Researcher: The target is YybR, a putative HTH-type transcriptional regulator from Actinomycetes: MTRSRALDPNVCGVTAAIAVIDGKWKTALLWLLESGPRRPGELRRLLPGLTEKVLTQALREMETDGLVHREVHDVLPLKTEYSLTGFGRELSEALAPVSDWGHRRLERLTTAPEGRPAS

The starting design is a 67-residue minibinder: NHFNSLAGYSRPTAIFIALATALLYRFYKLRQLRKEGLGSDPEKIEEVVKESQRLLDKLLEEVRRAQ

The two are predicted to dock like this:
């Protein structure tokens, strides 16, 4: 059945991009990691309502999708940090212009039209 | 008829549109929050996440009613 090829993340690139940020928390996690590596406790503090179980699962999924890298530092106490991969940063950068362009369009629509005739 | 055209979307297509809308809206609002100097304020971040989740819930409810 080919009715959903545009919705197939293995076929459609737009769908693939949306699929990797699907969920309540992944866009916020992507966004928080833009500024640099973060520990899980820091992510939870910045995202109230995000449990350790849900965070761990979301970060594992993002790691599987190639968006984040998990680093365990060898020093005591052991520290786990998450950071964007280069591919994850590319996704973050790809999403930003869409939102910025949309905002500029909204500003143009809410500004009084010039009313200039075509003549 | 425009309403019938929108109601003609398959459930998977309508759900994808709802997800994409809500996720892009969330990312936009988080970026605005950072531009306002509030990108490290957990209460403001929570407001954005909740707001965009309510948008998704509303869109998904509309998908259910159109089916």

Where do they meet?

Modeller: The binder's first helix lies across a mostly helical site that includes target Ile18, Trp31, Leu95 and His103. Its second helix reaches target Leu46 and Pro48. None of these binders has been made or assayed, so every structure and outcome is a computed prediction.

Researcher: Is Leu23Tyr/Arg34Trp in the binder enhancing, neutral or detrimental for affinity?

Modeller: Strongly detrimental, by prediction. In the first helix, Leu23 touches target Ile21 and Thr27, while Arg34 hydrogen-bonds to the backbone of target Trp31 and forms a salt bridge with target Glu34. The variant has no reliable placement. Losing the arginine's bonds may matter, but this pair cannot separate the replacements.

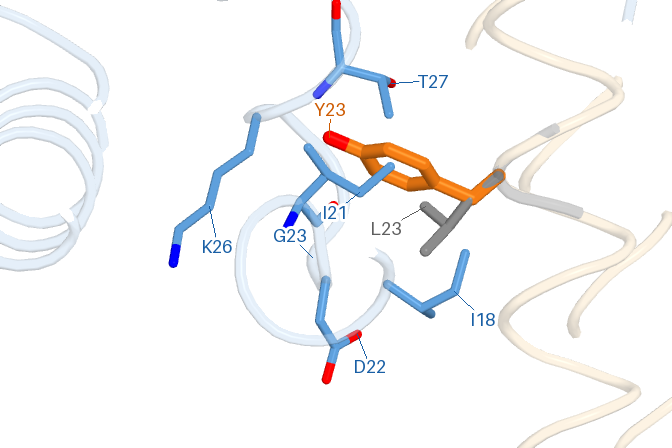
Leu23Tyr overlaid on the earlier pose, with the old side chain gray, the new one orange, and target residues including Ile21, Asp22 and Thr27 blue. Only one of the repeated predictions is pictured each time, with dashes for its possible hydrogen bonds; a bond that most other predictions lack is treated as absent in the text.

Researcher: What happens to binding in the Phe27Trp variant?

Modeller: It is predicted to fall sharply. Phe27, on the first helix, sits among target Trp31, Leu95 and Ala96. With tryptophan the binder's position becomes uncertain, perhaps because the double ring is too bulky for that space.

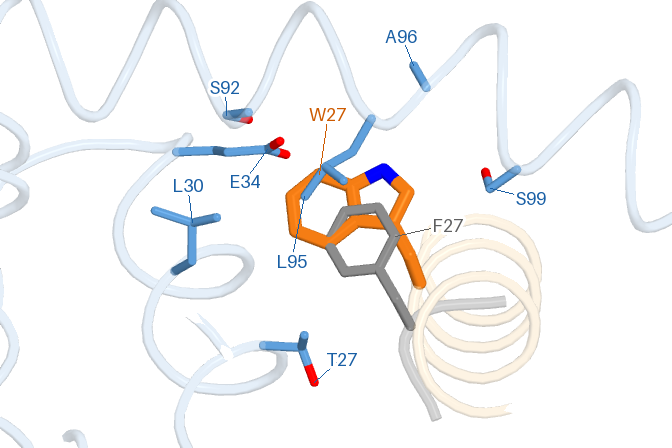
Phe27Trp with target Leu30, Ser92, Leu95 and Ala96.

Researcher: Tell me plainly whether Leu24Arg helps or harms.

Modeller: It harms predicted binding badly. Leu24 in the first helix only grazes target Leu95, yet no dependable complex emerges with arginine. A charge is probably costly beside that nonpolar surface.

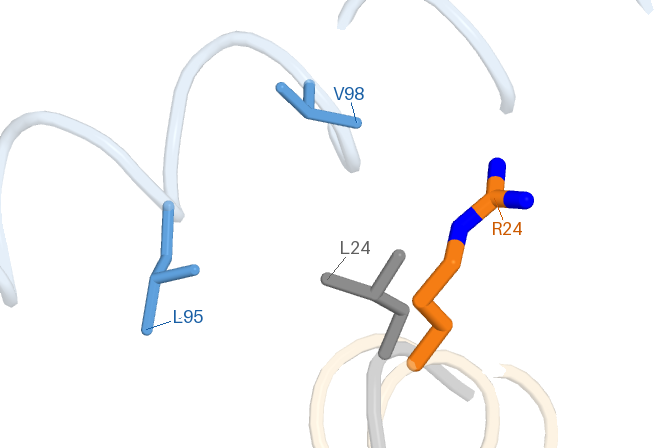
Leu24Arg overlaid on the earlier pose, near target Leu95 and Val98.

Researcher: How does Pro42Leu alter the interaction?

Modeller: The modelled interaction is greatly diminished. Pro42 in the second helix rests against target Leu46 and Pro48, and the variant cannot be placed with confidence. Proline's compact, rigid ring may provide both the fit and the local backbone shape.

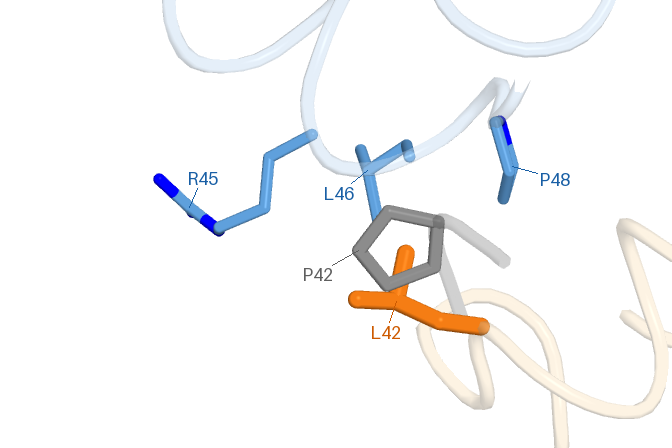
Pro42Leu with target Arg45, Leu46 and Pro48.

Researcher: How does Phe16Met/Gly39Met compare with the best design so far?

Modeller: It probably underperforms by a wide margin, so the starting design stays. Phe16 in the first helix covers target Leu7, Thr15 and Ile18, while Gly39 in the binder's loop skims target Trp31 and Leu32. No trustworthy arrangement emerges, and either the lost ring or the lost loop flexibility could be responsible.

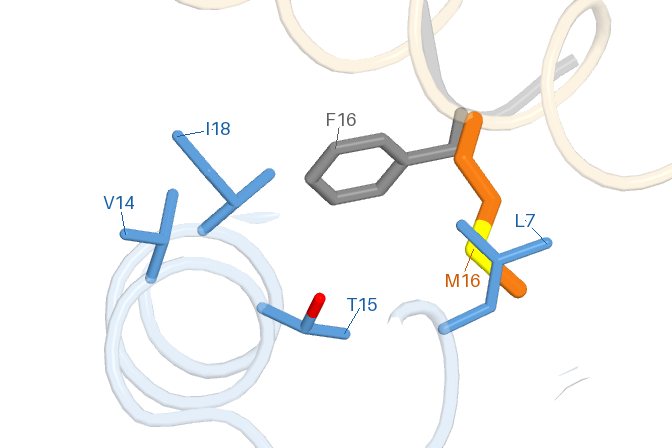
Phe16Met overlaid on the earlier pose, beside target Leu7, Val14, Thr15 and Ile18.

Researcher: What is the impact of Leu19Lys on binding strength?

Modeller: Predicted strength increases greatly, making this the best design so far. Leu19 in the first helix hardly reaches target Asp22, whereas lysine forms a salt bridge with it. A positive charge plausibly suits that carboxylate better than a hydrocarbon does. Binder Leu23 also gains contact with target Ile18, and binder Arg26 a hydrogen bond to target Thr27.

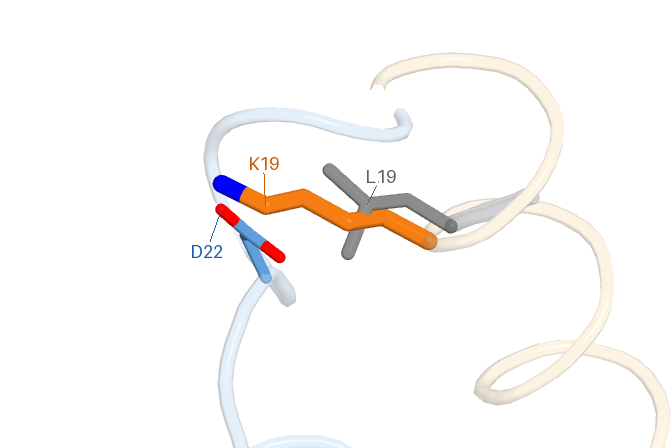
Leu19Lys beside target Asp22.

Researcher: With Lys19 carried forward, how would you classify Lys19His/Glu46Leu?

Modeller: Neutral for predicted affinity, so neither is kept. Histidine trades the salt bridge for a hydrogen bond and close contact with target Asp22. In the second helix, Leu46 touches target Pro48 as glutamate does. Histidine may be an adequate polar partner, though the replacements could also offset each other.

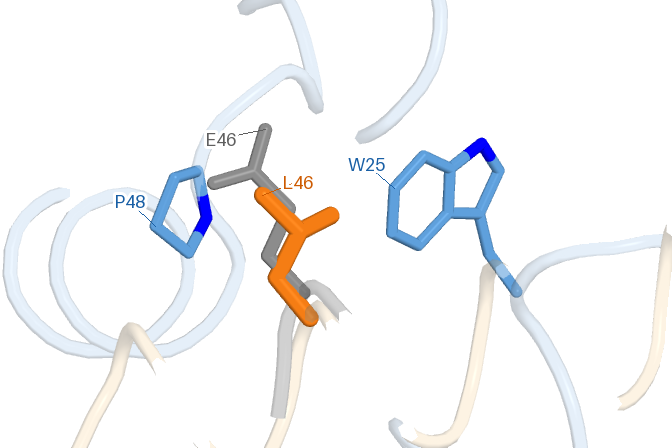
Glu46Leu with target Trp25 and Pro48.

Researcher: What happens to binding with Leu23Tyr alone?

Modeller: It is expected to go up, and this becomes the best design so far. Tyrosine keeps leucine's contacts with target Ile18, Ile21 and Thr27, and adds hydrogen bonds to target Asp22 and the Gly23 backbone. A ring with a polar tip seems suited to this border between nonpolar and polar surface, even though binder Arg31 loses its salt bridge to target Asp100. That casts suspicion on Arg34Trp in the earlier pair, although that variant also lacks Lys19.

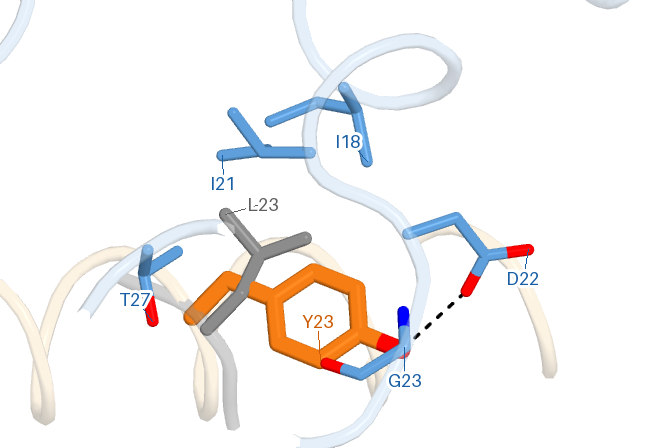
Leu23Tyr among target Ile18, Ile21, Asp22, Gly23 and Thr27.

Researcher: On the design carrying Lys19 and Tyr23, does Leu30Ala help or harm?

Modeller: It harms modelled binding severely. Binder Leu30, in the first helix, lies against target Ala28 and Trp31. Alanine leaves the complex poorly defined, presumably because a methyl group cannot fill that space.

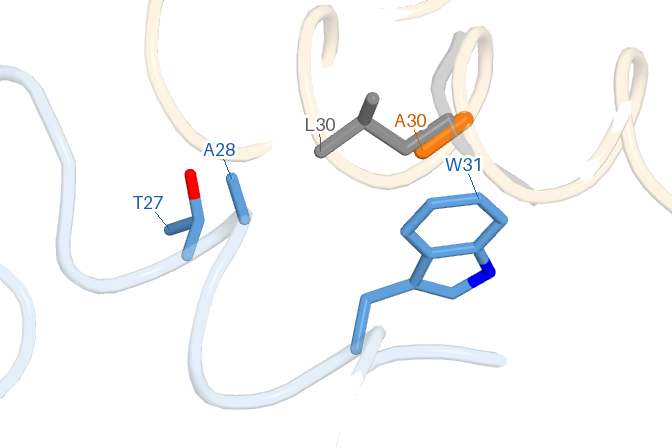
Leu30Ala with target Thr27, Ala28 and Trp31.

Researcher: State how Lys19Ala alters the interaction.

Modeller: The predicted interaction is much diminished. Alanine cannot form lysine's salt bridge with target Asp22, and the binder has no convincing placement. Together with the leucine and histidine variants, this suggests that the aspartate needs a polar partner here.

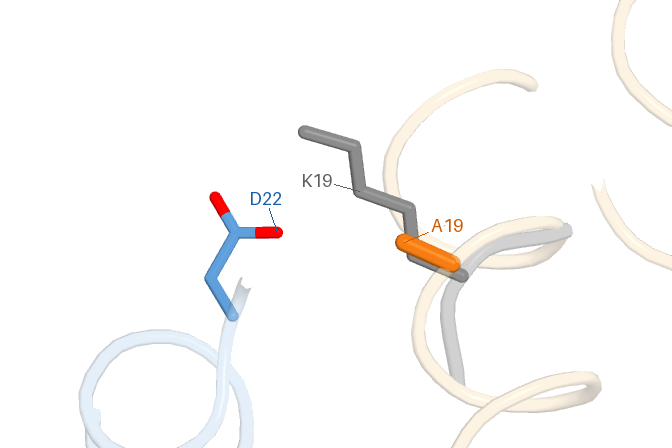
Lys19Ala overlaid on the earlier pose, beside target Asp22.

Researcher: Evaluate Phe27Ile against the best design so far.

Modeller: It probably matches it, and Phe27 stays. The ring touches target Leu30, Trp31, Ser92, Leu95 and Ala96, while isoleucine reaches target Thr27 and Leu95. Binder Leu24 gains contact with target Val98, which may compensate. The position seems to accept a smaller hydrophobic residue more readily than a larger one.

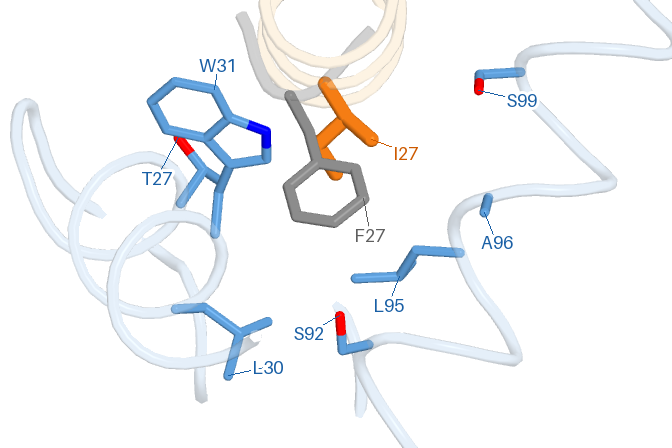
Phe27Ile with target Thr27, Trp31, Leu95 and Ala96.

Researcher: What does Gly39Glu/Ser40Lys do to binding strength?

Modeller: Computed strength is essentially unaffected, so neither loop replacement is kept. Glu39 leans on target Trp31, which glycine only brushes, and Lys40 is as marginal to target Leu46 as serine is. The added contact brings no evident net benefit.

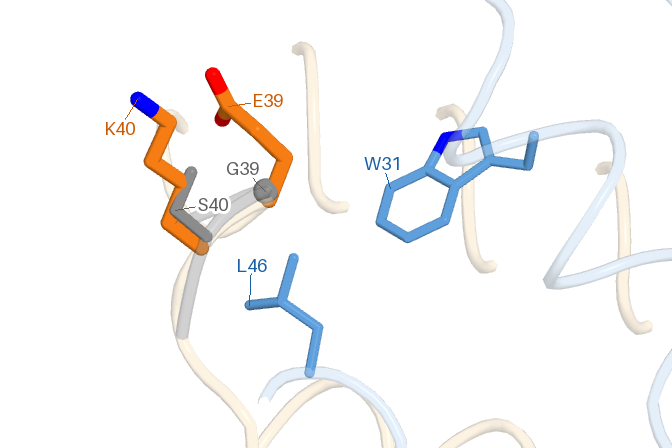
Gly39Glu/Ser40Lys near target Trp31 and Leu46.

Researcher: Is Ala20Leu/Tyr28Arg enhancing, neutral or detrimental?

Modeller: Highly detrimental to predicted affinity. Both first-helix positions keep their partners: Leu20 meets target Ile18, and Arg28 touches target Ser99 and hydrogen-bonds to target His103. The contacts do not explain the drop, and neither replacement can be singled out.

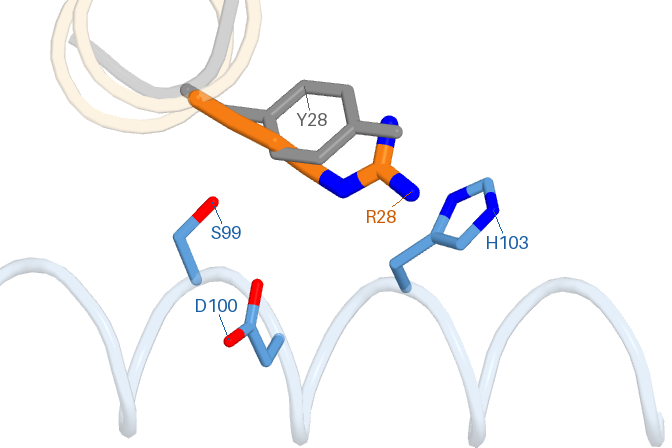
Tyr28Arg with target Ser99, Asp100 and His103.

Researcher: What happens to binding with Ser10Thr/Pro12Ala?

Modeller: It is predicted to go down. Binder position 10, in a loop, has no lasting target contact with either residue, and position 12 in the first helix only skims target Leu7 either way. The contacts offer no explanation, though proline may help shape the start of the helix.

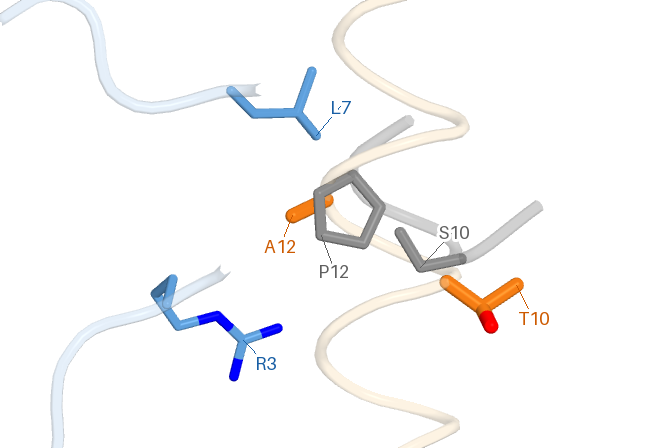
Ser10Thr/Pro12Ala near target Arg3 and Leu7.

Researcher: Plainly, does Tyr28Ser/Ile45Phe help or harm?

Modeller: It does great harm to predicted binding. Tyr28 meets target Ser99 and His103, and Ile45 in the second helix fits against target Trp31 and Leu46. The variant's arrangement is unresolved. Serine may be too short, phenylalanine too bulky, or both.

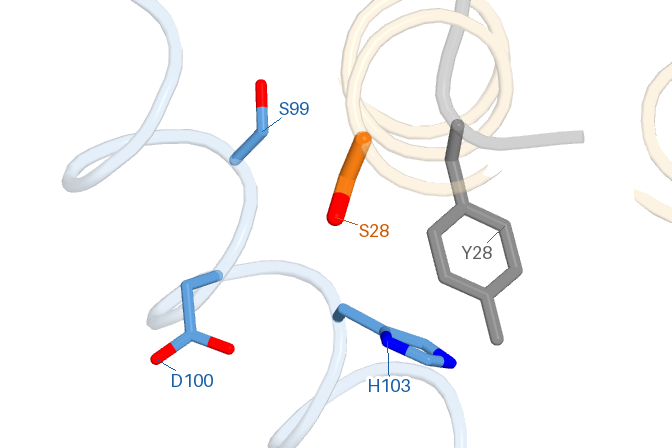
Tyr28Ser with target Ser99, Asp100 and His103.

Researcher: How does Phe16Ser change the interaction?

Modeller: The computed interaction is diminished. Phenylalanine covers target Leu7, Val14, Thr15 and Ile18, while serine makes no consistent contact, probably being too small and polar for that patch. Binder Tyr23 also loses its hydrogen bond to target Asp22.

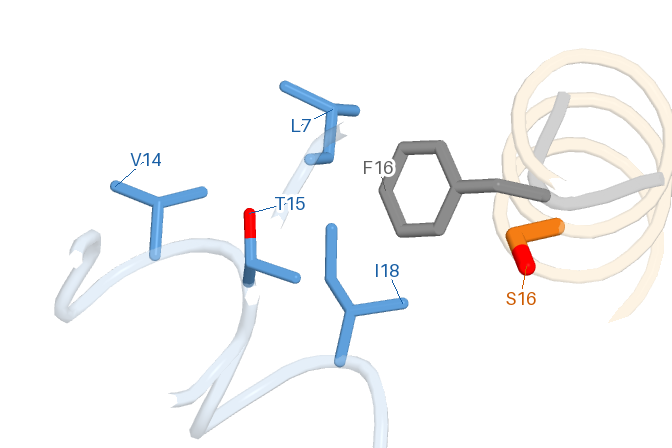
Phe16Ser with target Leu7, Val14, Thr15 and Ile18.

Researcher: How does Phe16Glu fare against the best design so far?

Modeller: It probably underperforms. Glutamate also fails to engage the patch that phenylalanine covers, and binder Tyr23 loses the same hydrogen bond. Extra length apparently cannot stand in for a nonpolar ring.

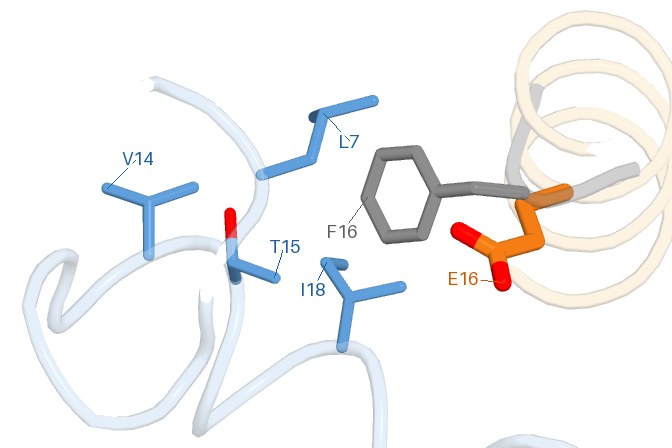
Phe16Glu with target Leu7, Val14, Thr15 and Ile18.

Researcher: Identify the impact of Gly39Asp/Glu46Met on binding strength.

Modeller: Predicted strength increases, and both are carried forward. Asp39 makes fuller contact than glycine with target Trp31. Met46 keeps glutamate's contact with target Pro48 and extends to target Trp25 and Leu47, a hydrophobic surface that plausibly suits its flexible, nonpolar chain. No variant isolates either replacement, so the gain belongs to the pair.

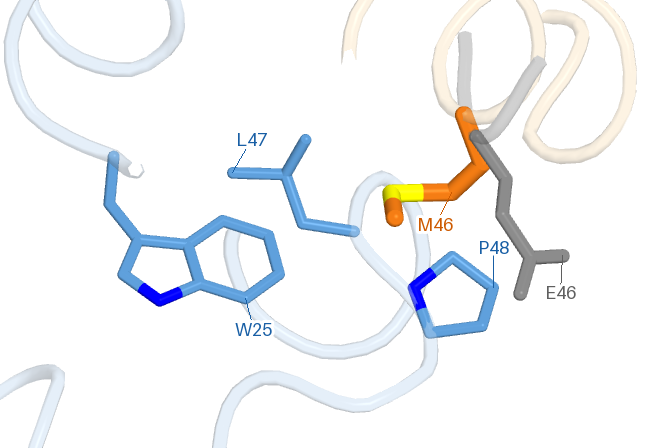
Glu46Met with target Trp25, Leu47 and Pro48.

Researcher: Which design is best overall?

Modeller: The one carrying Leu19Lys/Leu23Tyr/Gly39Asp/Glu46Met, which has a confidently modelled interface and is predicted to bind far better than the start: NHFNSLAGYSRPTAIFIAKATAYLYRFYKLRQLRKEGLDSDPEKIMEVVKESQRLLDKLLEEVRRAQ

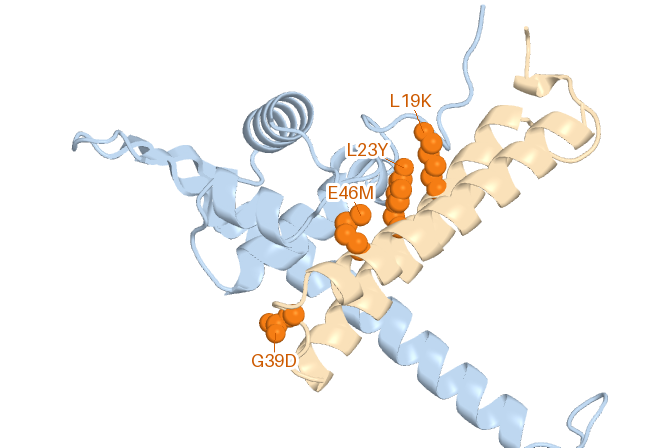
The final complex, with the target pale blue, the binder pale orange, and side chains that differ from the start as orange spheres.

Researcher: What does this target want from a binder?

Modeller: The predictions favor polar partners for target Asp22, set among well-fitted hydrophobic residues. On the binder's first helix, that means lysine at 19, tyrosine at 23, phenylalanine at 16, leucine at 24 and 30, and phenylalanine or isoleucine at 27. Further along, they favor proline at 42, and aspartate at 39 together with methionine at 46. Keeping binder Ala20, Tyr28, Arg34 and Ile45, along with Ser10 and Pro12, looks prudent, though that evidence comes only from paired replacements.

The predictions disfavor a nonpolar residue at binder position 19, serine or glutamate at 16, arginine at 24, the bulk of tryptophan at 27, trimming to alanine at 30, and leucine in place of proline at 42.